Side-chain swaps in a minibinder against a copper amine oxidase-like protein

The target, from a copper amine oxidase-like protein of Paenibacillus taihuensis: MRCRFQEVAAAGPNDITYVNKDNRVMVPLTEGLMNKFGIEYVLSDDAVTVKSKGLEYTYRVGFDSVVCDEKLRFMDTVLEQHDGITYIPAQQVAEIIGATVSWDNEIKKLSVRLNG

The starting binder, a helical design of 76 residues: MSEAVRRLLALAEGGDLPSAEELSDFYDTHGPERVEEFIRYVEEEAPRFPSREFRRLAETAAFYLYVKLRRRRRRQ

Predicted structure:
Amino acid sequence: MRCRFQEVAAAGPNDITYVNKDNRVMVPLTEGLMNKFGIEYVLSDDAVTVKSKGLEYTYRVGFDSVVCDEKLRFMDTVLEQHDGITYIPAQQVAEIIGATVSWDNEIKKLSVRLNG
Amino acid sequence: MSEAVRRLLALAEGGDLPSAEELSDFYDTHGPERVEEFIRYVEEEAPRFPSREFRRLAETAAFYLYVKLRRRRRRQ
């Protein structure tokens, strides 16, 4: 049986999901948000390792490269870090968990829908 | 600096990013010591590389090899 997430709203006035200079939605890599997605992550030096569904994705802050299953892939933007918080593209989260994402910039709402 | 590392740097300097397969072959052919040599060189010298593209390509290759090196060591 497949679950659908109806919505994940950006939280509070300190919610820091934003649209970056490459016009990509960037979400904070935080425990609270990643737990909602069922994603585990580890920060080590300037590398970020994200685990989901038996796959391991490795990123580096400031780079558009992704290493997954010994394959080198590229994102449309880079991982960013601001004020000690690492941000990952929402589209990357969508690919990791098998979801579709949409962003309403007027109300700062990220909607996440698991694909069937 | 070893000839293998020099050749890999020359590819990046020429604007060529080695594929994941080529980087994996580099690892398998030359072993972890040459991989560590390449990673160290890039870490130490990248701020002084003459172009942003050379730096980007070298650092990308180094990152891929770093991830591969780390994974191989966990199996030991």
């Amino acid at each position: 049986m497949r679950c659908r997430f109806q919505e994940v709203a950006a939280a509070g006035p300190n919610d820091i999901t934003y649209v970056n200079k490459d016009n990509r939605v960037m979400v904070p890599l935080t425990e609270g948000l990643m737990n909602k997605f069922g994603i585990e992550y580890v920060l080590s030096d300037d590398a970020v390792t994200v685990k989901s569904k038996g796959l391991e994705y490795t990123y580096r802050v400031g780079f558009d490269s992704v290493v997954c299953d010994e394959k080198l892939r590229f994102m449309d933007t880079v991982l960013e870090q601001h004020d000690g918080i690492t941000y990952i593209p929402a589209q990357q989260v969508a690919e990791i968990i098998g979801a579709t994402v949409s962003w309403d910039n007027e109300i700062k709402k990220l909607s996440v829908r698991l694909n069937g | 600096m070893s000839e293998a590392v020099r050749r890999l740097l020359a590819l990046a300097e020429g604007g060529d990013l080695p594929s994941a397969e080529e980087l994996s072959d580099f690892y398998d052919t030359h072993g972890p010591e040459r991989v560590e040599e390449f990673i160290r060189y890039v870490e130490e010298e990248a701020p002084r590389f003459p172009s942003r593209e050379f730096r980007r390509l070298a650092e990308t290759a180094a990152f891929y090899l770093y991830v591969k090196l780390r994974r191989r060591r966990r199996r030991q």

The site is a set of target strands and adjoining loops. Target Thr58, Tyr59, Val67, Leu72 and Phe74 offer a surface for packing, while target Glu56, Asp64 and Glu70 supply negative charge. The starting binder meets it mainly with helix 4, using Thr60, Phe63, Tyr64 and Val67 for packing and Arg56, Lys68, Arg71 and Arg74 for salt bridges. Both chains have a Phe63 and a Val67, so target residues are always labelled as such, and unlabelled residues belong to the binder.

Every structure and outcome here is computed by a model, and none has been measured. Each variant is made from, and compared with, the current lead, meaning the best design so far.

Variant 1. Ser24Asn/Arg75Asn increases predicted affinity and becomes the current lead. Ser24, on helix 2, has no lasting contact with the target, whereas the longer Asn just reaches target Glu70. Position 75, at the end of helix 4, has no regular partner before or after. So faint a contact explains little, and neither swap can be credited alone.

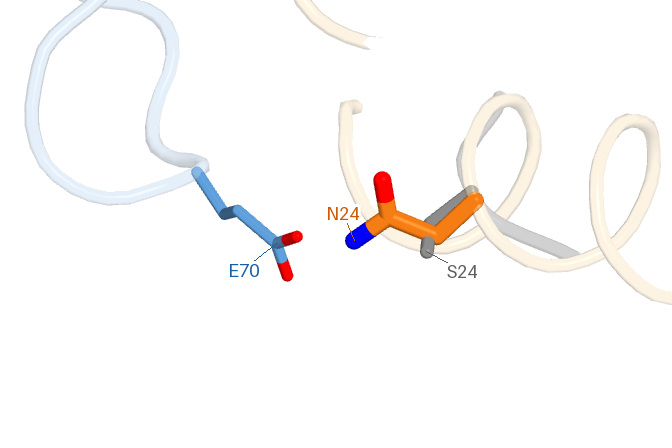
Ser24Asn beside target Glu70, with the old side chain in gray, the new one in orange and the target in blue. The close-ups each come from a single predicted structure, whose polar contacts are dashed; the text goes by what most predictions agree on, which may be fewer bonds.

Variant 2. Leu17Ile/Tyr64Ile is strongly disfavored by the calculation and is dropped. In the lead, the loop residue Leu17 rests on target Phe74. Tyr64, on helix 4, lies against target Val67, Glu70, Lys71 and Leu72 and hydrogen bonds to the backbone of target Glu70. The model cannot place the variant reliably. A short, branched Ile probably cannot cover the same surface as an aromatic ring, although the loop swap may also contribute.

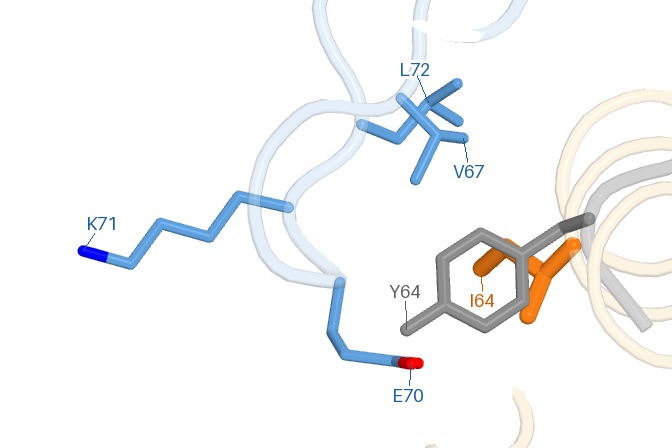
Tyr64Ile with target Val67, Glu70, Lys71 and Leu72.

Variant 3. Ala20Val/Thr29Arg is predicted to be beneficial, and both helix 2 swaps are carried forward. Ala20 sits against target Lys71, while Val instead grazes target Glu70 and Leu72. Position 29 stays out of the interface. Elsewhere, Tyr66 gains contact with target Asp46, and Tyr64 loses contact with target Leu72. The binder may be settling a little differently, but these mixed changes give no clear reason for the gain.

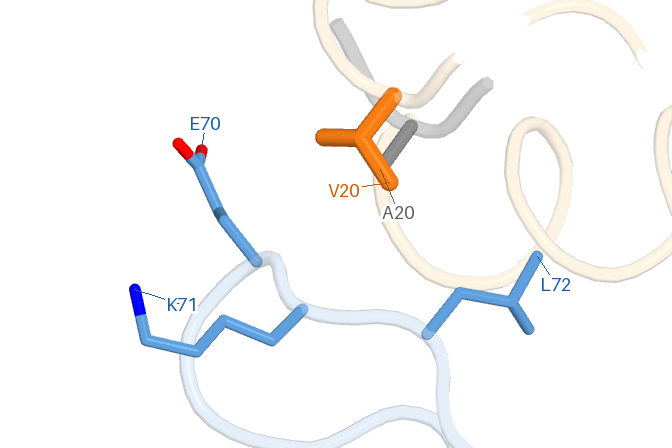
Ala20Val near target Glu70, Lys71 and Leu72.

Variant 4. With Val20Tyr/Tyr64Trp, predicted affinity decreases sharply, and the lead stands. Val20 lies at the edge of target Glu70 and Leu72, and Tyr64 presses on target Val67 and Glu70, so both swaps add bulk over the same stretch. No dependable complex emerges. Crowding is a reasonable inference, though either large ring could be responsible.

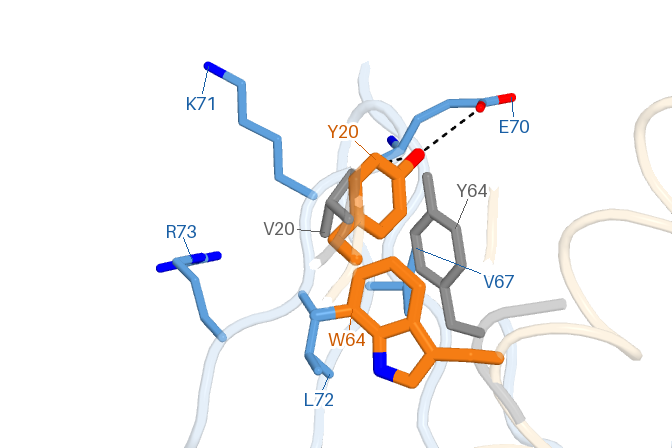
Tyr64Trp and Val20Tyr with target Val67, Glu70, Lys71, Leu72 and Arg73.

Variant 5. Val67Tyr/Arg70Ser is much less likely to bind, by the model, and is not kept. On helix 4, Tyr67 retains the contacts of Val with target Thr58 and Val67, and also reaches target Glu70, hydrogen bonding to its backbone. Ser70 loses the hydrogen bond that Arg makes to target Thr49. Phe63 picks up target Ser65, and Tyr66 moves from target Asp46 to target Ala47. Added contacts need not mean a better fit: the lost bond, or the cost of accommodating a ring, may outweigh them.

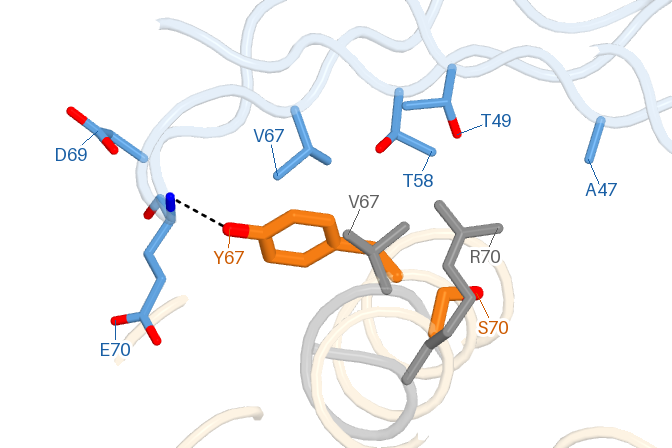
Val67Tyr and Arg70Ser with target Ala47, Thr49, Thr58, Val67, Asp69 and Glu70.

Variant 6. Phe63Tyr/Arg70Gln is predicted to be highly deleterious and is set aside. Phe63, in the middle of helix 4, nestles among target Thr58, Tyr59, Arg60 and Val67, and Arg70 bonds to target Thr49. The variant's position on the target is uncertain. Tyr adds a hydroxyl that needs both room and a polar partner, which this spot may lack, and the shorter Gln may fall short of target Thr49.

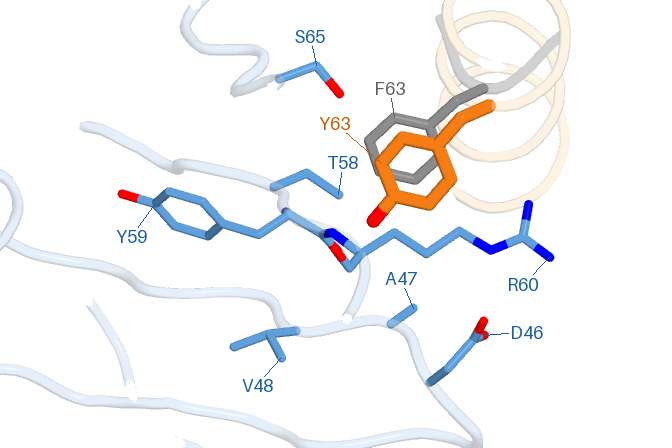
Phe63Tyr among target Asp46, Ala47, Val48, Thr58, Tyr59, Arg60 and Ser65.

Variant 7. The calculation disfavors Tyr66Trp/Arg70Gly/Arg74His, so the lead is unchanged. Along helix 4, the ring at 66 trades target Asp46 for target Ala47, Gly70 gives up the hydrogen bond to target Thr49, and His74 gives up the salt bridge to target Glu56. Losing these polar links plausibly explains the decline, and Gly also tends to destabilize helices.

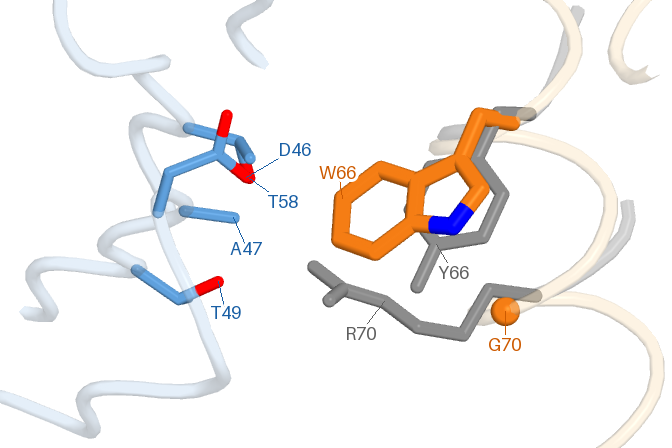
Tyr66Trp and Arg70Gly with target Asp46, Ala47, Thr49 and Thr58.

Variant 8. Val20Leu/Tyr64Trp/Lys68Met greatly decreases predicted affinity and is discarded. It enlarges Val20, near target Glu70 and Leu72, and Tyr64, on target Val67 and Glu70. It also removes the charge with which Lys68 pairs with target Glu70. The model finds no convincing arrangement for the two chains. Trp64 is shared with variant 4, which suggests that it is too large, but it is never tested alone.

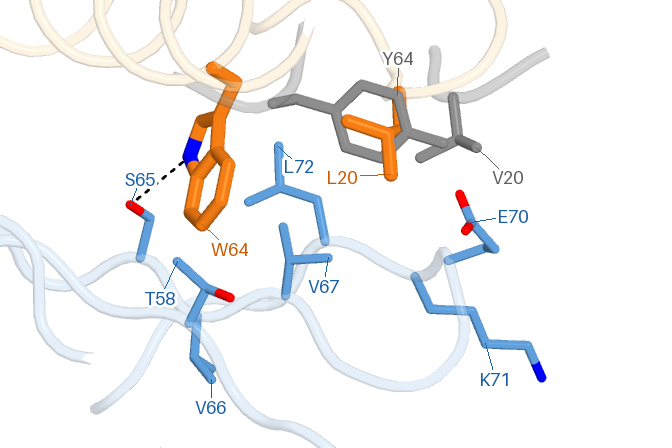
Tyr64Trp and Val20Leu with target residues including Val67, Glu70, Lys71 and Leu72.

Variant 9. Arg56Tyr is favored by the calculation and joins the lead. Arg56, early in helix 4, forms a salt bridge with Asp64 in a target loop. Tyr hydrogen bonds to the same residue and also lies against it, while Val20 settles onto target Leu72. As the only swap, it earns the credit. A fairly rigid ring that offers both packing and a hydrogen bond seems to suit this loop better than a flexible charged chain.

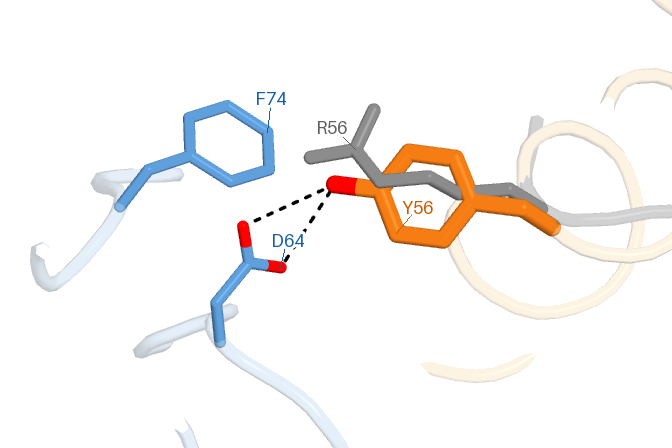
Arg56Tyr beside target Asp64 and Phe74.

Variant 10. Phe63Gln makes the design far less likely to bind, by the model, and is rejected. The ring that covers target Thr58, Tyr59, Arg60 and Val67 gives way to a flexible polar amide, and the binder no longer has a well-defined placement. This single swap is good evidence that Phe63 anchors the modelled interface, presumably by burying its flat nonpolar surface.

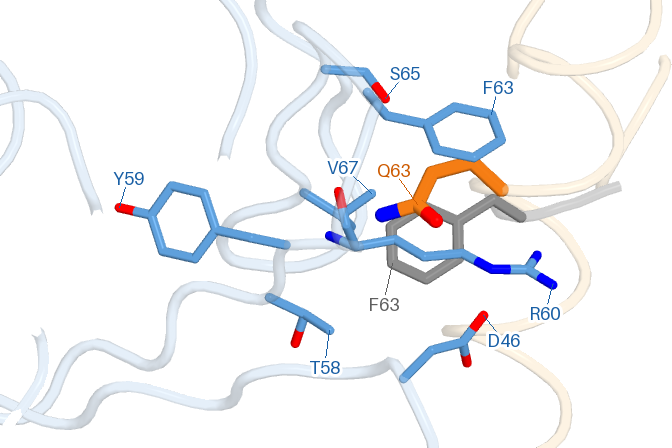
Binder Phe63Gln with target Asp46, Thr58, Tyr59, Arg60, Phe63, Ser65 and Val67.

Variant 11. Val20Ser is predicted to be neutral, so the lead keeps Val. Where Val leans on target Leu72, Ser hydrogen bonds to that residue's backbone and contacts target Lys71. Tyr64 gains packing with target Lys71 and Leu72, while Tyr56 loses its packing with target Asp64. The gains and losses may cancel, particularly since a hydroxyl must shed water to make a new bond.

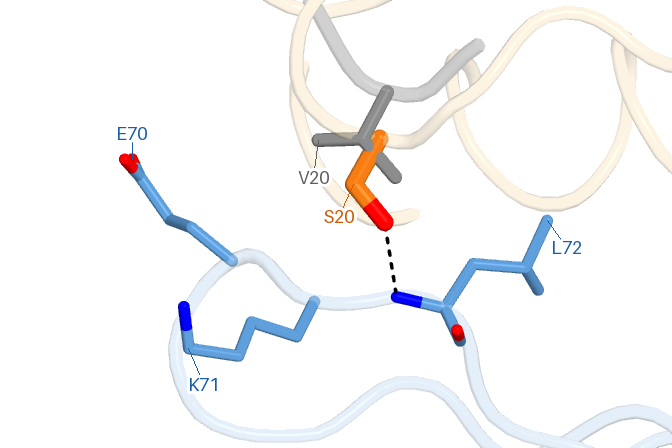
Val20Ser near target Glu70, Lys71 and Leu72.

Variant 12. Thr60Ala leaves predicted affinity about the same and is not adopted. Thr60, on helix 4, touches target Leu72 and Phe74, and Ala keeps only the latter. Its neighbours adjust: Leu17 reaches target Leu72, Tyr56 reaches target Phe74, and Phe63 reaches target Ser65. Meanwhile Val20 leaves target Leu72, and Tyr64 loses a hydrogen bond to the backbone of target Glu70. The surrounding residues appear able to compensate for a smaller side chain here.

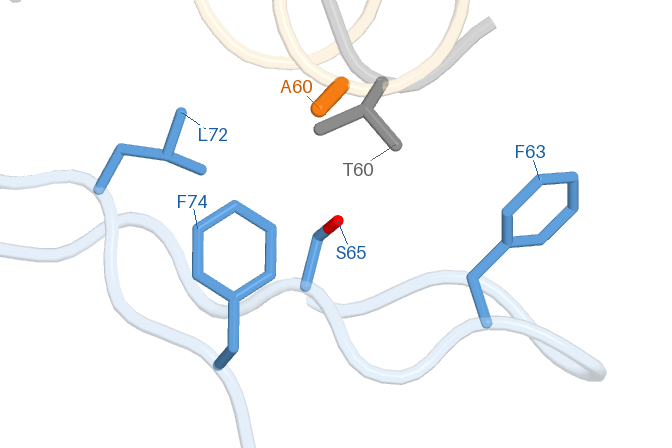
Thr60Ala with target Phe63, Ser65, Leu72 and Phe74.

Variant 13. With Val20Ser/Tyr64Phe/Arg71Ile, predicted affinity increases, and all three swaps enter the lead. Ser20 again contacts target Lys71 and bonds to the backbone of target Leu72. Phe64 lacks the hydroxyl that bonds to the backbone of target Glu70, but its packing extends from target Val67 and Glu70 to include target Lys71 and Leu72. Asn24 now bonds to the backbone of target Glu70 instead. Arg71, by now only brushing target Asp69, becomes an Ile with no lasting contact, and Tyr56 loses its packing with target Asp64. Since Ser20 alone is neutral, the gain seems to need at least one of the other swaps.

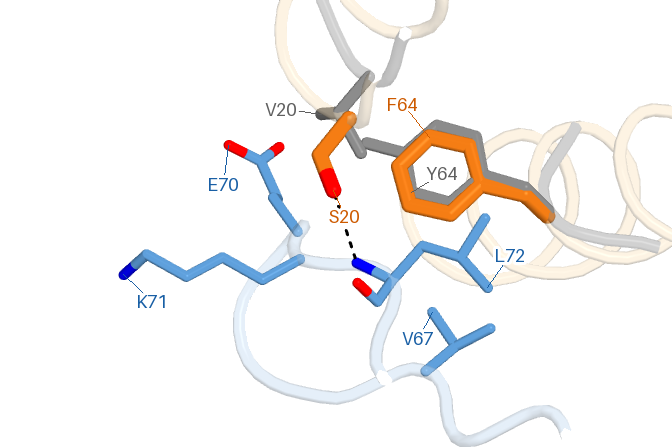
Tyr64Phe and Val20Ser with target Val67, Glu70, Lys71 and Leu72.

Variant 14. Tyr56His/Tyr66Arg/Arg74Lys is heavily disfavored by the calculation and goes no further. In the lead, Tyr56 rests on target Phe63 and bonds to target Asp64, Tyr66 both touches and bonds to target Asp46, and Arg74 pairs with target Glu56. The new contacts cannot be read, because the modelled complex is unreliable. Disturbing several attachments along helix 4 at once may be too much, even with replacements that could in principle pair with acids.

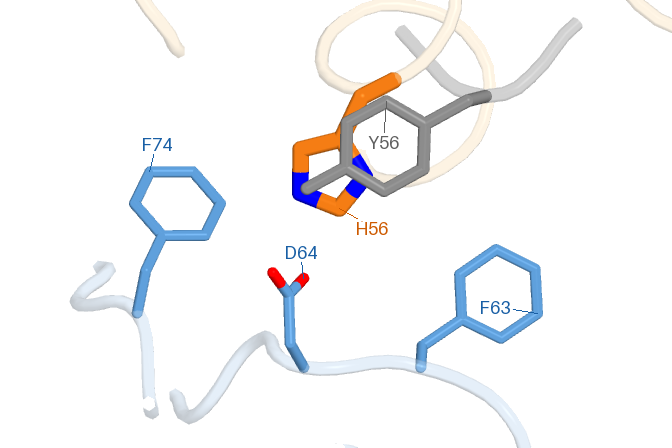
Tyr56His beside target Phe63, Asp64 and Phe74.

Variant 15. Ser20Asp/Glu59Lys brings a large decrease in predicted affinity, and the lead is retained. Ser20 donates a hydrogen bond or accepts one at the backbone of target Leu72, and Glu59, on helix 4, lies against target Phe63. With both replaced, the model settles on no clear binding mode. Asp20 would bring a negative charge near target Glu70, a plausible penalty, but the charge reversal at 59 could matter too.

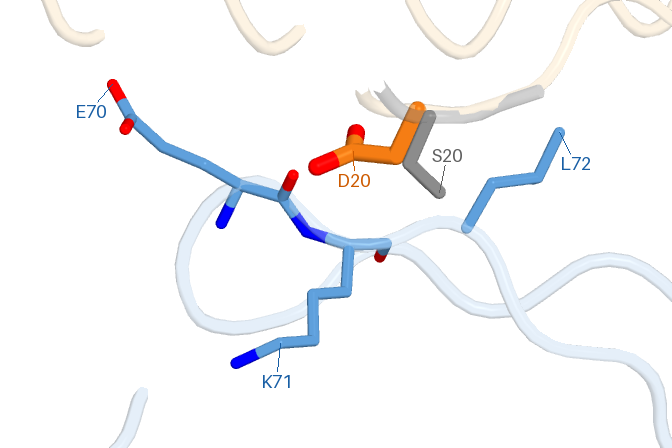
Ser20Asp, laid onto the earlier design's pose, with target Glu70, Lys71 and Leu72.

Variant 16. Asn24Lys/Tyr56Asn/Phe64Glu is predicted to be severely deleterious and is dropped. It replaces the side chains that bond to the backbone of target Glu70 and to target Asp64, along with the ring that spans target Val67, Glu70, Lys71 and Leu72. No trustworthy placement remains. Glu64 looks especially unsuitable, since it would put an acid on nonpolar surface beside another acid, though its effect is not isolated.

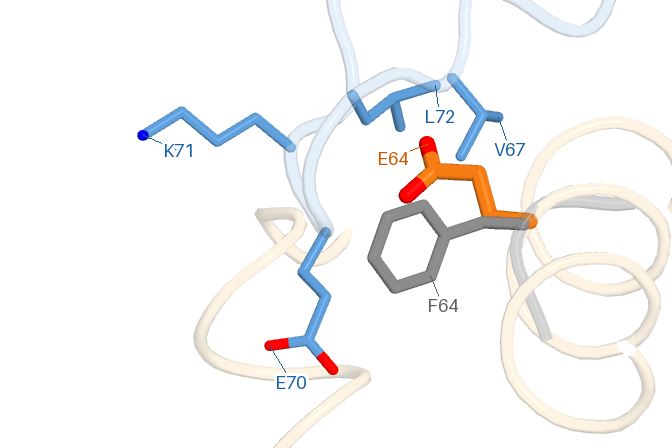
Phe64Glu, overlaid on the earlier design's pose, with target Val67, Glu70, Lys71 and Leu72.

Variant 17. Asn24His/Glu59Pro/Phe63Leu is far less likely to bind, by the model, and the lead holds. The original residues engage the backbone of target Glu70, target Phe63, and the patch of target Ala47, Thr58, Tyr59, Arg60 and Val67, respectively. The variant cannot be positioned with confidence. Pro lacks the backbone NH that a helix uses and may distort helix 4, while Leu, though hydrophobic, lacks the broad face of Phe.

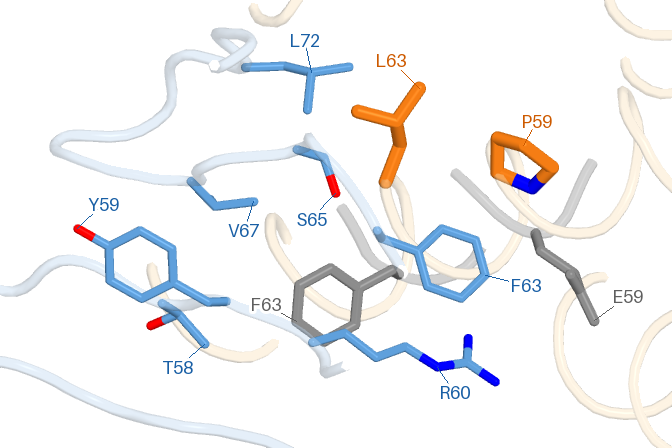
Binder Phe63Leu and Glu59Pro, laid onto the earlier design's pose, with target Thr58, Tyr59, Arg60, Phe63, Ser65, Val67 and Leu72.

Variant 18. Asn24Glu/Phe63Tyr lowers predicted affinity steeply and is not carried forward. Glu would place a negative charge where Asn24 bonds to the backbone of target Glu70, and Tyr would add a hydroxyl where Phe63 meets the patch around target Thr58 and Tyr59. The bound arrangement is again unresolved. Both variants containing Tyr63 fare very poorly, which casts suspicion on the hydroxyl, although each carries a second swap.

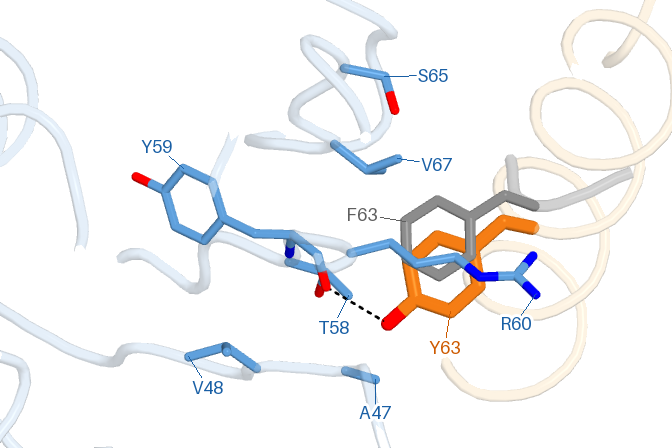
Phe63Tyr among target Ala47, Val48, Thr58, Tyr59, Arg60, Ser65 and Val67.

Variant 19. Ser20Asn is strongly disfavored by the calculation, so Ser stays. Ser fits against target Lys71 and bonds to the backbone of target Leu72, whereas with Asn the model yields no credible complex. Polarity alone is evidently not enough. Ala, Val and Ser are all accommodated here, which suggests a tight space that the longer amide overfills.

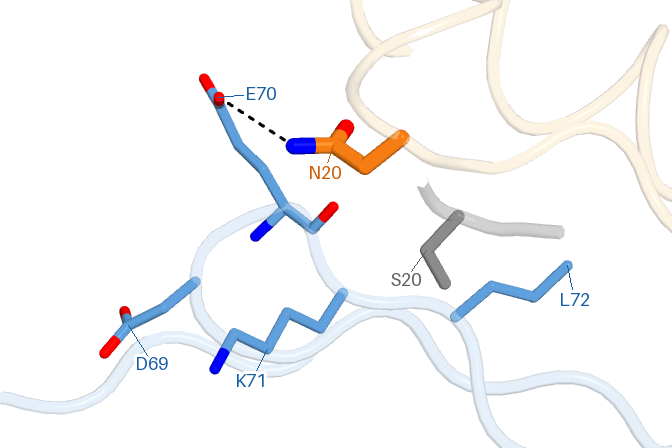
Ser20Asn, overlaid on the earlier design's pose, with target Asp69, Glu70, Lys71 and Leu72.

The best design overall is variant 13, which differs from the start by Ala20Ser/Ser24Asn/Thr29Arg/Arg56Tyr/Tyr64Phe/Arg71Ile/Arg75Asn. The calculation favors it over the starting binder by a wide margin and models its interface with confidence.

Its sequence is: MSEAVRRLLALAEGGDLPSSEELNDFYDRHGPERVEEFIRYVEEEAPRFPSREFRYLAETAAFFLYVKLRIRRRNQ

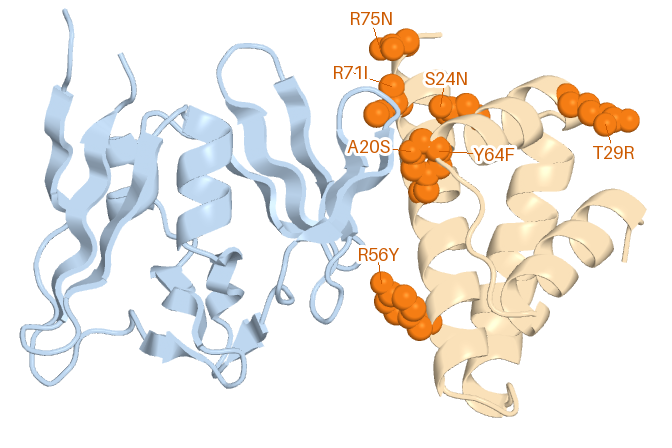
The whole final complex, with the target in pale blue, the binder in pale orange and the side chains that differ from the start as orange spheres.

For this target, the predictions favor a nonpolar core on helix 4. Phe63 covers target Ala47, Thr58, Tyr59, Arg60 and Val67, and Phe64 covers target Val67, Glu70, Lys71 and Leu72, with Tyr also accepted at 64. A compact Val67 sits beside them. Leu17 and Thr60 meet target Phe74, and Ala serves about as well at 60.

Around that core, the predictions favor polar groups matched to the target's backbone and acids. On helix 2, a small Ser20 and Asn24 bond to the backbone of target Leu72 and Glu70, respectively. Tyr is preferred to Arg at 56, facing target Asp64. The best design also sets Tyr66 against target Asp46, Lys68 and Arg72 against target Glu70, and Arg74 against target Glu56.

The clearest things to avoid, by the model, are Gln at 63 and Asn at 20, each tested alone. Combined swaps argue less directly against Tyr or Leu at 63, Ile, Trp or Glu at 64, bulk at 20 or 67, new acids near target Glu70, Pro or Gly within helix 4, and replacing Arg70 or Arg74.